The target is the T1SS associated transglutaminase from Vibrio ishigakensis.

Target sequence: MVNTINNHYNNTYSYEYDKNIYNTSDFWATPEEFKANMKGDCEDFAIAKFFELKNFGFQDVKLLLVTTQRNTKHMVASVTIHNTVYILDNARDHISYLEERKDLRFEIAFNETDVWAGHGHNSTNTIPMRLKKFQRVLKAR

Starting minibinder: SILDVMRQAKIDDPDQAKELFEILLDALIDFFESDPDEASPDTKVVQDAINHYVDNGGKAKAFKAKVKELLAQQ

This is the structural model for those sequences.
């Protein structure tokens, strides 16, 4: 199911910079906005997958802010099932095990209630209220 | 991760260590909410900001200013 969700979004929607869609580069779309436009950037894909995984009943779902090997900012989704972490990335046609993604530096993980350092191994005791763009997405649903 | 490097830093006062960590976290959140095509910072920014903090009398405001400066250079 997880790989089916990843492939559905990666194959159905087109990648496009948010500045070309919303006339601003710092916009995070809701799943509804993303689906209506049929296109978005990496955070739009990751956020849509996050909510789809939760709609299917997966419990341990996170959004991950990462640094790529090209030293650029990127966002992916993760789901943890029986202590196995899977990565859903708009740049990959198949889900990955966490350990297969040594090309990524995991900086910040978050969900609706919590923020962690890394991919979710160190709590910050900070709530996601500081993530203003994510708060807009949560409230607009 | 950058935050893991900060946690491993040896700051004697636990209250100051917590304050500096929160400063770094806030700055990184702002940074990562921006355009994804921008360059990410090197983990070295942590040590550079700590060095500046130490060199300026251990003041949290000096740490914050240096973190923002280093992130703006990306």
């Amino acid at each position: 199911m997880v790989n089916t969700i990843n492939n559905h979004y990666n194959n159905t929607y087109s990648y496009e910079y948010d500045k070309n869609i919303y006339n601003t580069s710092d916009f995070w779309a809701t799943p509804e906005e993303f689906k209506a436009n049929m296109k978005g950037d990496c955070e739009d894909f990751a956020i849509a997958k996050f909510f789809e995984l939760k709609n299917f009943g997966f419990q341990d779902v996170k959004l991950l802010l990462v640094t790529t090997q090209r030293n650029t900012k990127h966002m992916v989704a993760s789901v943890t099932i029986h202590n196995t972490v899977y990565i859903l990335d708009n740049a990959r046609d198949h889900i990955s095990y966490l350990e297969e993604r040594k090309d990524l530096r995991f900086e910040i993980a978050f969900n609706e209630t919590d923020v962690w350092a890394g991919h979710g191994h160190n709590s910050t005791n900070t709530i996601p209220m500081r993530l203003k763009k994510f708060q807009r997405v949560l409230k607009a649903r | 991760s950058i935050l893991d490097v900060m946690r491993q830093a040896k700051i004697d006062d636990p209250d100051q260590a917590k304050e500096l960590f929160e400063i770094l976290l806030d700055a990184l959140i702002d940074f990562f909410e921006s355009d994804p095509d921008e360059a990410s910072p090197d983990t070295k920014v942590v040590q550079d900001a700590i060095n500046h903090y130490v060199d300026n009398g251990g003041k949290a405001k000096a740490f914050k200013a240096k973190v923002k400066e280093l992130l703006a250079q990306q």

All structures and binding outcomes here were computed, and none was measured.

## Step 1: F32->E and E33->W

Predicted binding was sharply reduced, and the binder could not be placed reliably. In its second helix, F32 had rested on target L65, K73 and E107, while E33 had hydrogen-bonded to the backbone of target K132 and K133. A carboxylate beside E107 could be repelled, and tryptophan cannot accept those hydrogen bonds, so either mutation may have been responsible.

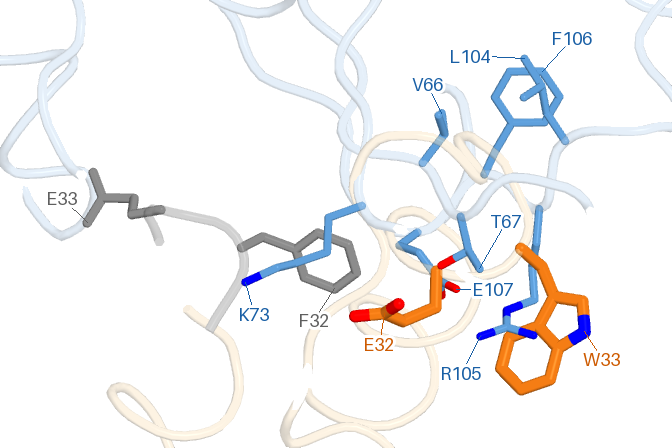
F32->E and E33->W overlaid on the parent's pose, with old side chains gray, new ones orange and target residues, including K73 and E107, blue. In every panel, a dashed line is a polar contact in that particular model; the text goes by what most predictions agree on, which may be fewer bonds.

## Step 2: L25->W and D26->I

The modelled interaction was essentially unchanged. Binder position 25, in helix 2, traded target T124 and T126 for I127, P128 and R130. Binder I26 still touched R130 but could not form the aspartate's salt bridge. New packing may have offset that loss.

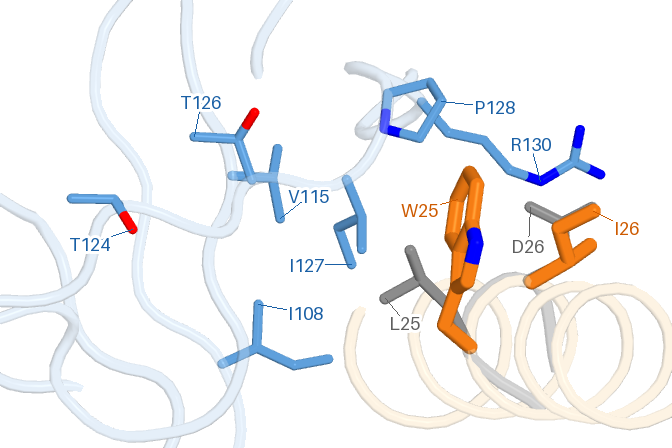
L25->W and D26->I with target T124, T126, I127, P128 and R130.

## Step 3: S1->Y and D4->Q

This pair greatly weakened the modelled interaction, leaving no dependable pose. The binder's N-terminal S1 had only grazed the target around E107, and D4 in helix 1 had hydrogen-bonded to target N122. Glutamine can hydrogen-bond too, so the contacts offered no clear explanation.

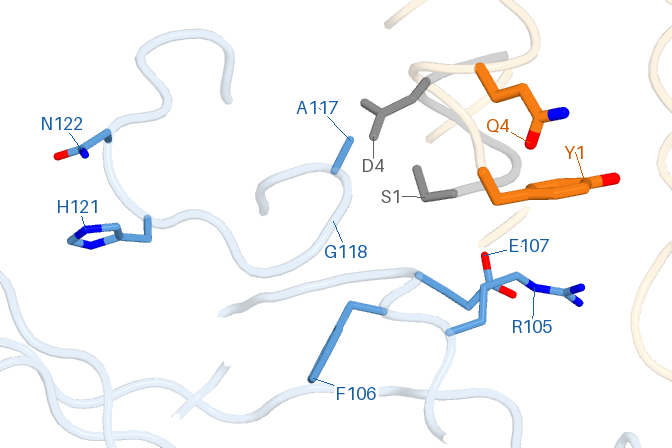
S1->Y and D4->Q near target E107 and N122.

## Step 4: L3->I and F31->D

Predicted binding was reduced. In binder helix 1, I3 kept target A117 but lost I108. In helix 2, D31 retained the backbone hydrogen bond to target K73 and replaced aromatic packing with a salt bridge. The binder also shifted, pulling I2 and F32 off target E107, which may have outweighed the new charge pair.

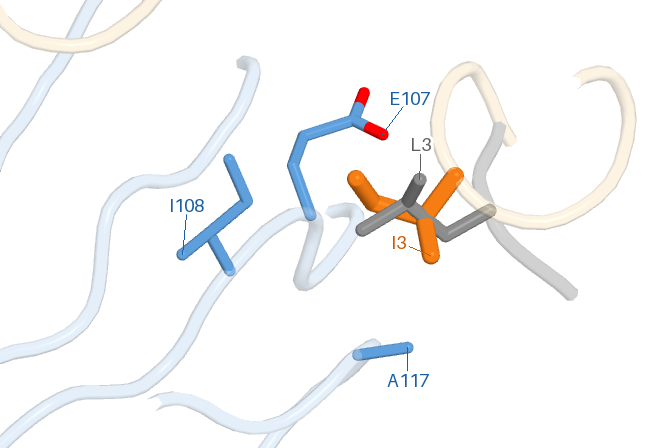
L3->I beside target E107, I108 and A117.

## Step 5: L3->R and L28->V

Predicted binding fell steeply, and the binder's position became uncertain. Its L3 had lain against target I108 and A117, and its L28, in helix 2, had brushed I108. Arginine probably suited this nonpolar patch poorly, though valine's shorter reach could also have mattered.

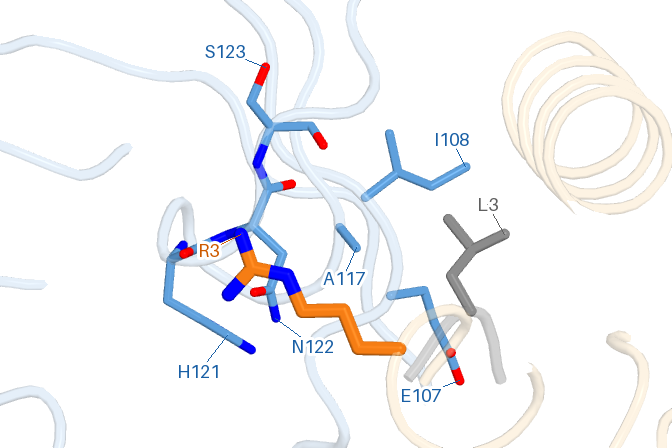
L3->R overlaid on the parent's pose, near target I108 and A117.

## Step 6: F31->W and E33->F

The modelled interaction got weaker. Binder W31 engaged target K73 much as phenylalanine had. Binder F33 packed against target I21, W28, L65 and L131, but the hydrogen bonds to the K132 and K133 backbone disappeared and the pose moved. Hydrophobic contact seemed a poor substitute for that polar anchor.

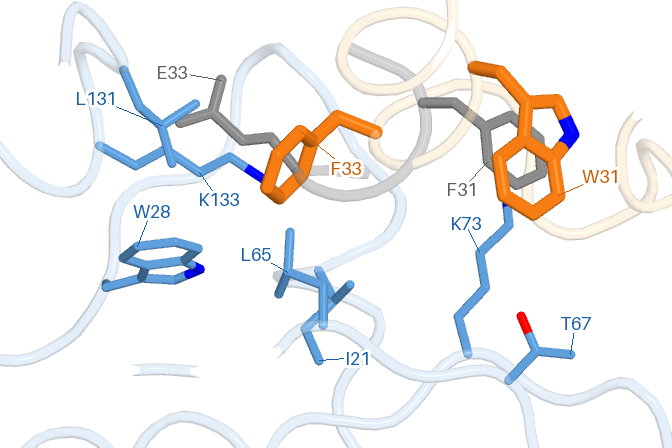
F31->W and E33->F with target I21, W28, L65, K73 and L131.

## Step 7: D4->I and L25->S

A large drop in predicted binding followed, with no trustworthy pose. Isoleucine could not supply binder D4's hydrogen bond to target N122, and serine removed most of the nonpolar surface that binder L25 had set against target T124 and T126. Either loss could have been costly.

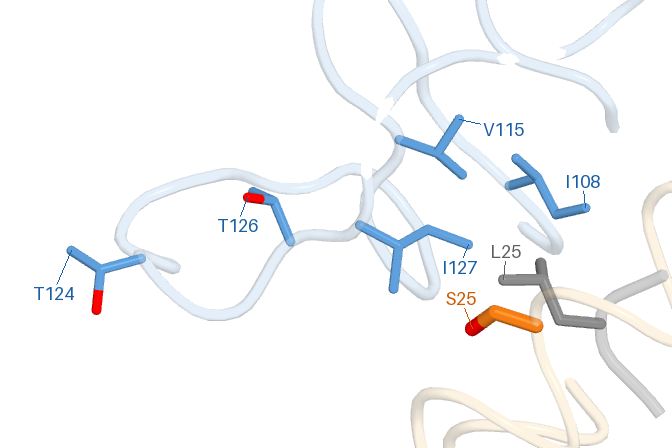
L25->S near target T124, T126 and I127.

## Step 8: I2->L and D30->N

Predicted binding declined. In binder helix 1, I2 had packed against target E107 and hydrogen-bonded to it through its backbone, whereas L2 touched A117 in a shifted pose. Binder position 30 had no consistent contact either way, making the loss at E107 the likelier cause.

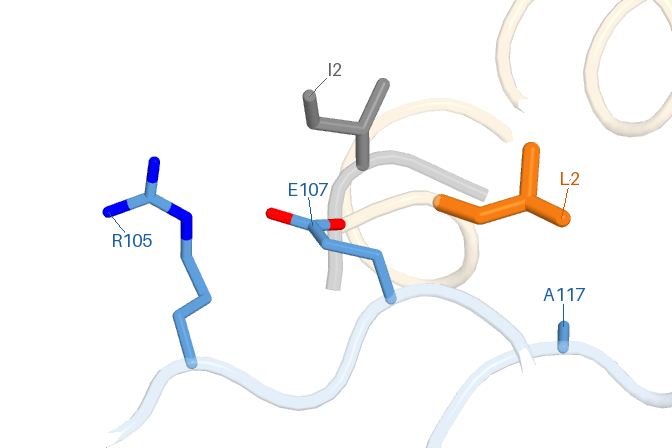
I2->L with target R105, E107 and A117.

## Step 9: E33->Q and S34->G

Predicted binding improved, and this variant became the parent. Binder Q33 preserved the packing on target W28, L131 and K133 and the hydrogen bonds to the K132 and K133 backbone, and added one to the backbone of R130. An amide can donate as well as accept, which plausibly explained the addition. In the binder's loop, G34 gave up serine's hydrogen bond to target K73. Neither mutation was tested alone.

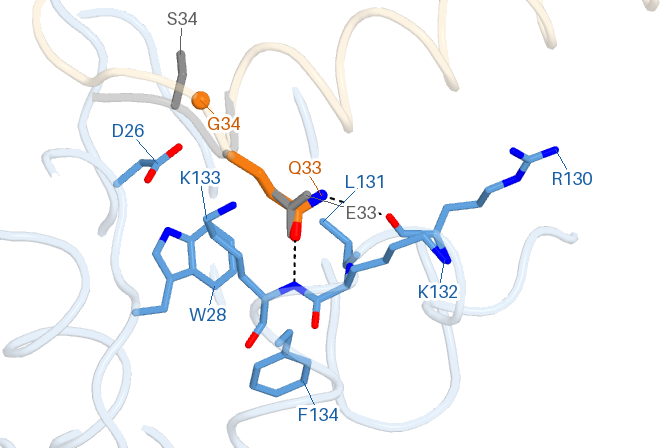
E33->Q and S34->G with target W28, R130, L131, K132 and K133.

## Step 10: F21->M and I29->F

These mutations weakened the modelled interaction. In binder helix 2, M21 reached target I127, where phenylalanine had only skimmed A117. Binder F29 kept target L131 and exchanged R130 for W28 and F110. Its ring may have displaced the helix, since the pose shifted, binder D26 lost its salt bridge to target R130, and binder F32 left E107.

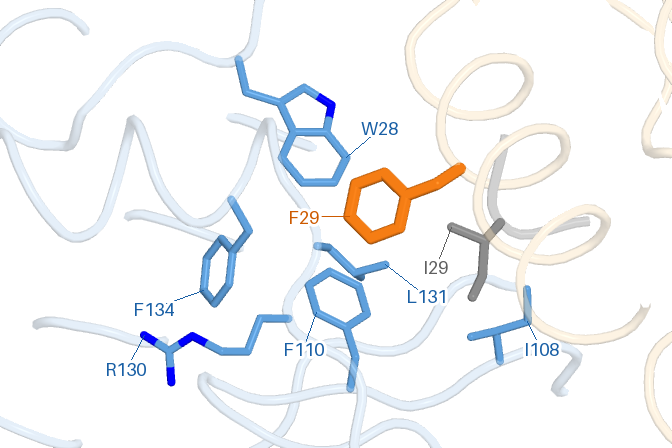
I29->F among target W28, F110, R130 and L131.

## Step 11: I2->L and L28->D

Predicted binding was much reduced, and no convincing pose emerged. Leucine again replaced the binder isoleucine that touched target E107, while aspartate put a charge into helix 2 beside target I108. That charge was probably unwelcome, although I2->L had already featured in a setback.

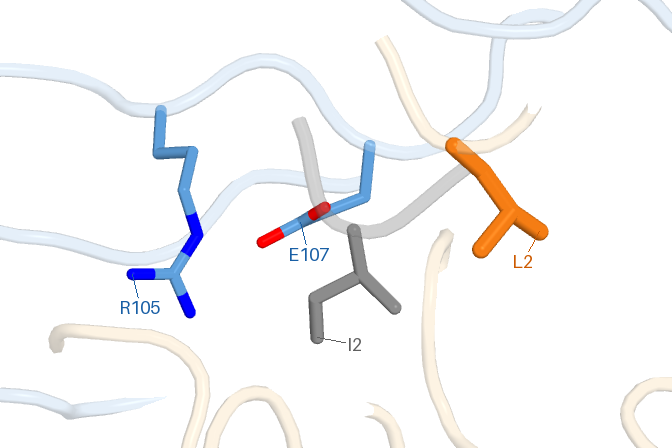
I2->L overlaid on the parent's pose, beside target R105 and E107.

## Step 12: E22->N and L25->F

The modelled interaction got stronger, and both mutations were carried forward. Binder L25 had been resting on target I108 in this parent, whereas F25 spread across V115, W116, A117 and I127. Binder I29 also gained target V115. Position 22, in the same helix, made no lasting contact, so the ring's fit on this hydrophobic surface was the likelier explanation.

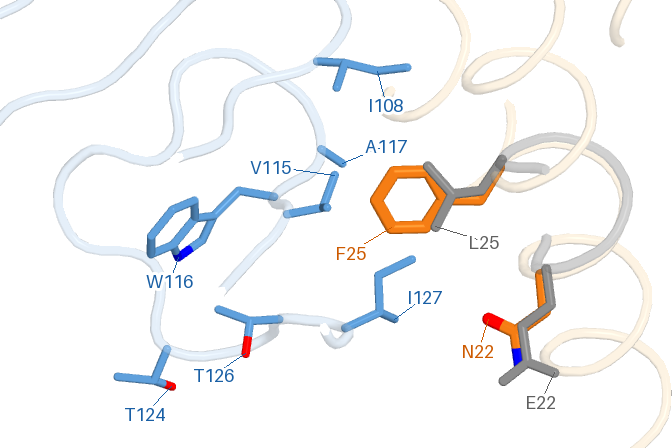
E22->N and L25->F with target I108, V115, W116, A117 and I127.

## Step 13: L3->F and D35->W

Here predicted binding dropped substantially. Binder F3 kept target A117 and added I108. In the binder's loop, D35 had hydrogen-bonded to target S25 and, through its backbone, to K73; W35 lay against D18 and K19 instead. Losing those polar links may have outweighed the added packing.

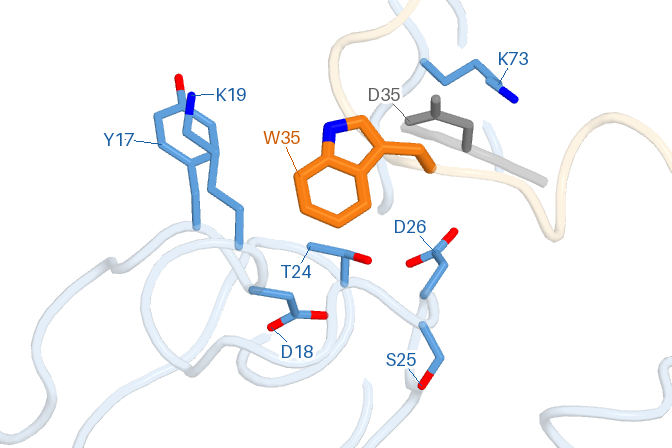
D35->W with target D18, K19, S25 and K73.

## Step 14: Q33->N and D37->E

The modelled interaction became far weaker. Binder N33 merely touched target K133, without glutamine's hydrogen bonds or its packing on W28 and L131. The pose shifted, and binder F25 left target W116, A117 and I127. Binder loop position 37 had little contact either way, suggesting that asparagine was too short to hold the anchor.

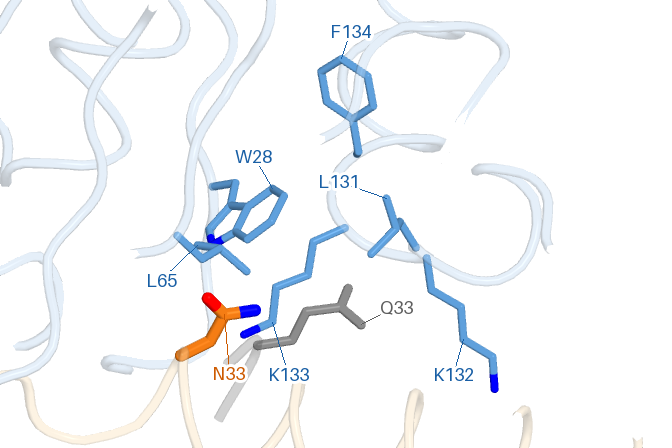
Q33->N with target W28, L131, K132 and K133.

## Step 15: K44->L and Q47->M

Predicted binding was improved, making this the new parent. Neither position, both in binder helix 3, had made steady contact before. Now L44 packed against target N71, and M47 lay across T67, R105 and E107, with its backbone hydrogen-bonded to R105. The binder shifted, bringing F25 and L28 onto target I108 while S1 and I2 left E107. The nonpolar side chains probably helped by covering the hydrocarbon portions of these polar target residues.

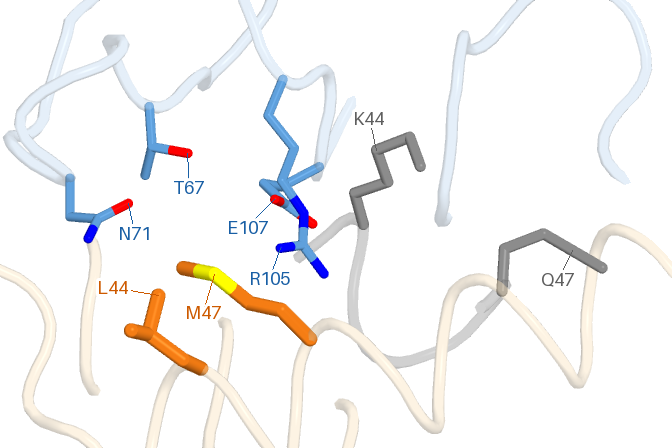
K44->L and Q47->M, with the old binder overlaid on the new pose, beside target T67, N71, R105 and E107.

## Step 16: E19->Q and G34->S

Predicted binding stayed about level, and the parent was retained. Binder position 19, in helix 2, remained without a stable contact. Binder S34 made the same backbone hydrogen bond to target K73 as glycine, suggesting that glycine was not essential in this pose.

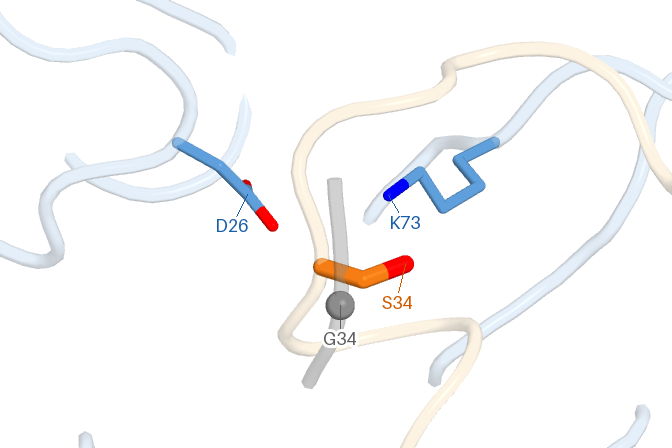
G34->S near target D26 and K73.

## Step 17: D26->S and M47->I

There was no appreciable change in predicted binding, so neither mutation was kept. Binder S26 replaced the salt bridge to target R130 with a hydrogen bond. Binder I47 held target E107 but lost T67 and R105, perhaps offset by a new hydrogen bond from binder N51 to E107.

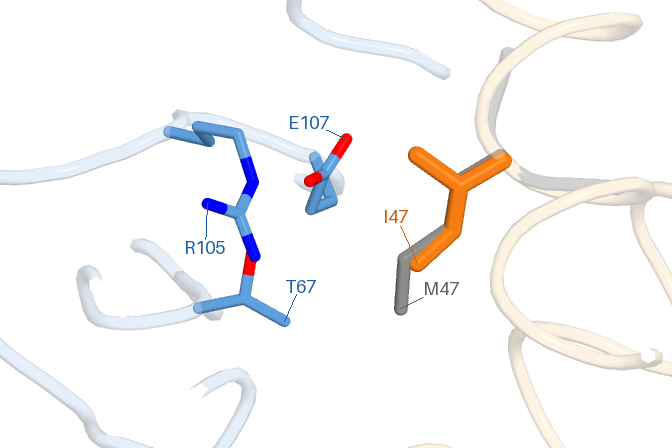
M47->I with target T67, R105 and E107.

## The final design

The best design came from step 15 and carried E22->N, L25->F, E33->Q, S34->G, K44->L and Q47->M. Its predicted binding was far stronger than at the start, with a confidently modelled interface.

Final sequence: SILDVMRQAKIDDPDQAKELFNILFDALIDFFQGDPDEASPDTLVVMDAINHYVDNGGKAKAFKAKVKELLAQQ

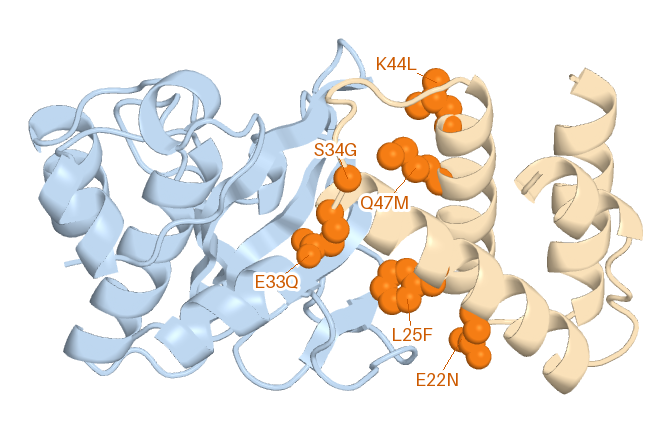
The final complex, with the target pale blue, the binder pale orange and mutated side chains as orange spheres.

## What this target wants

Mutations came in pairs, so preferences at single positions are inferred. The predictions favor a hydrophobic face on binder helix 2: F25 over target I108, V115 to A117 and I127, with L28 on I108, I29 on L131, and F32 across L65 to T67, K73, E107 and I108.

At binder position 33 they favor a long polar side chain, preferably glutamine, that reaches the backbone of target K132 and K133. The following binder loop held target N71 and K73 largely through backbone hydrogen bonds. In helix 3, they favor nonpolar residues at 44 and 47, beside binder D48's salt bridge to target R105. The salt bridge from binder D26 to target R130 appeared replaceable.

The predictions argue against aromatic or shortened side chains at binder position 33, charge at 3, 28 or 32, serine at 25, and large rings at 29 or 35. Extra packing repeatedly failed to improve predicted binding when existing polar contacts were lost with it.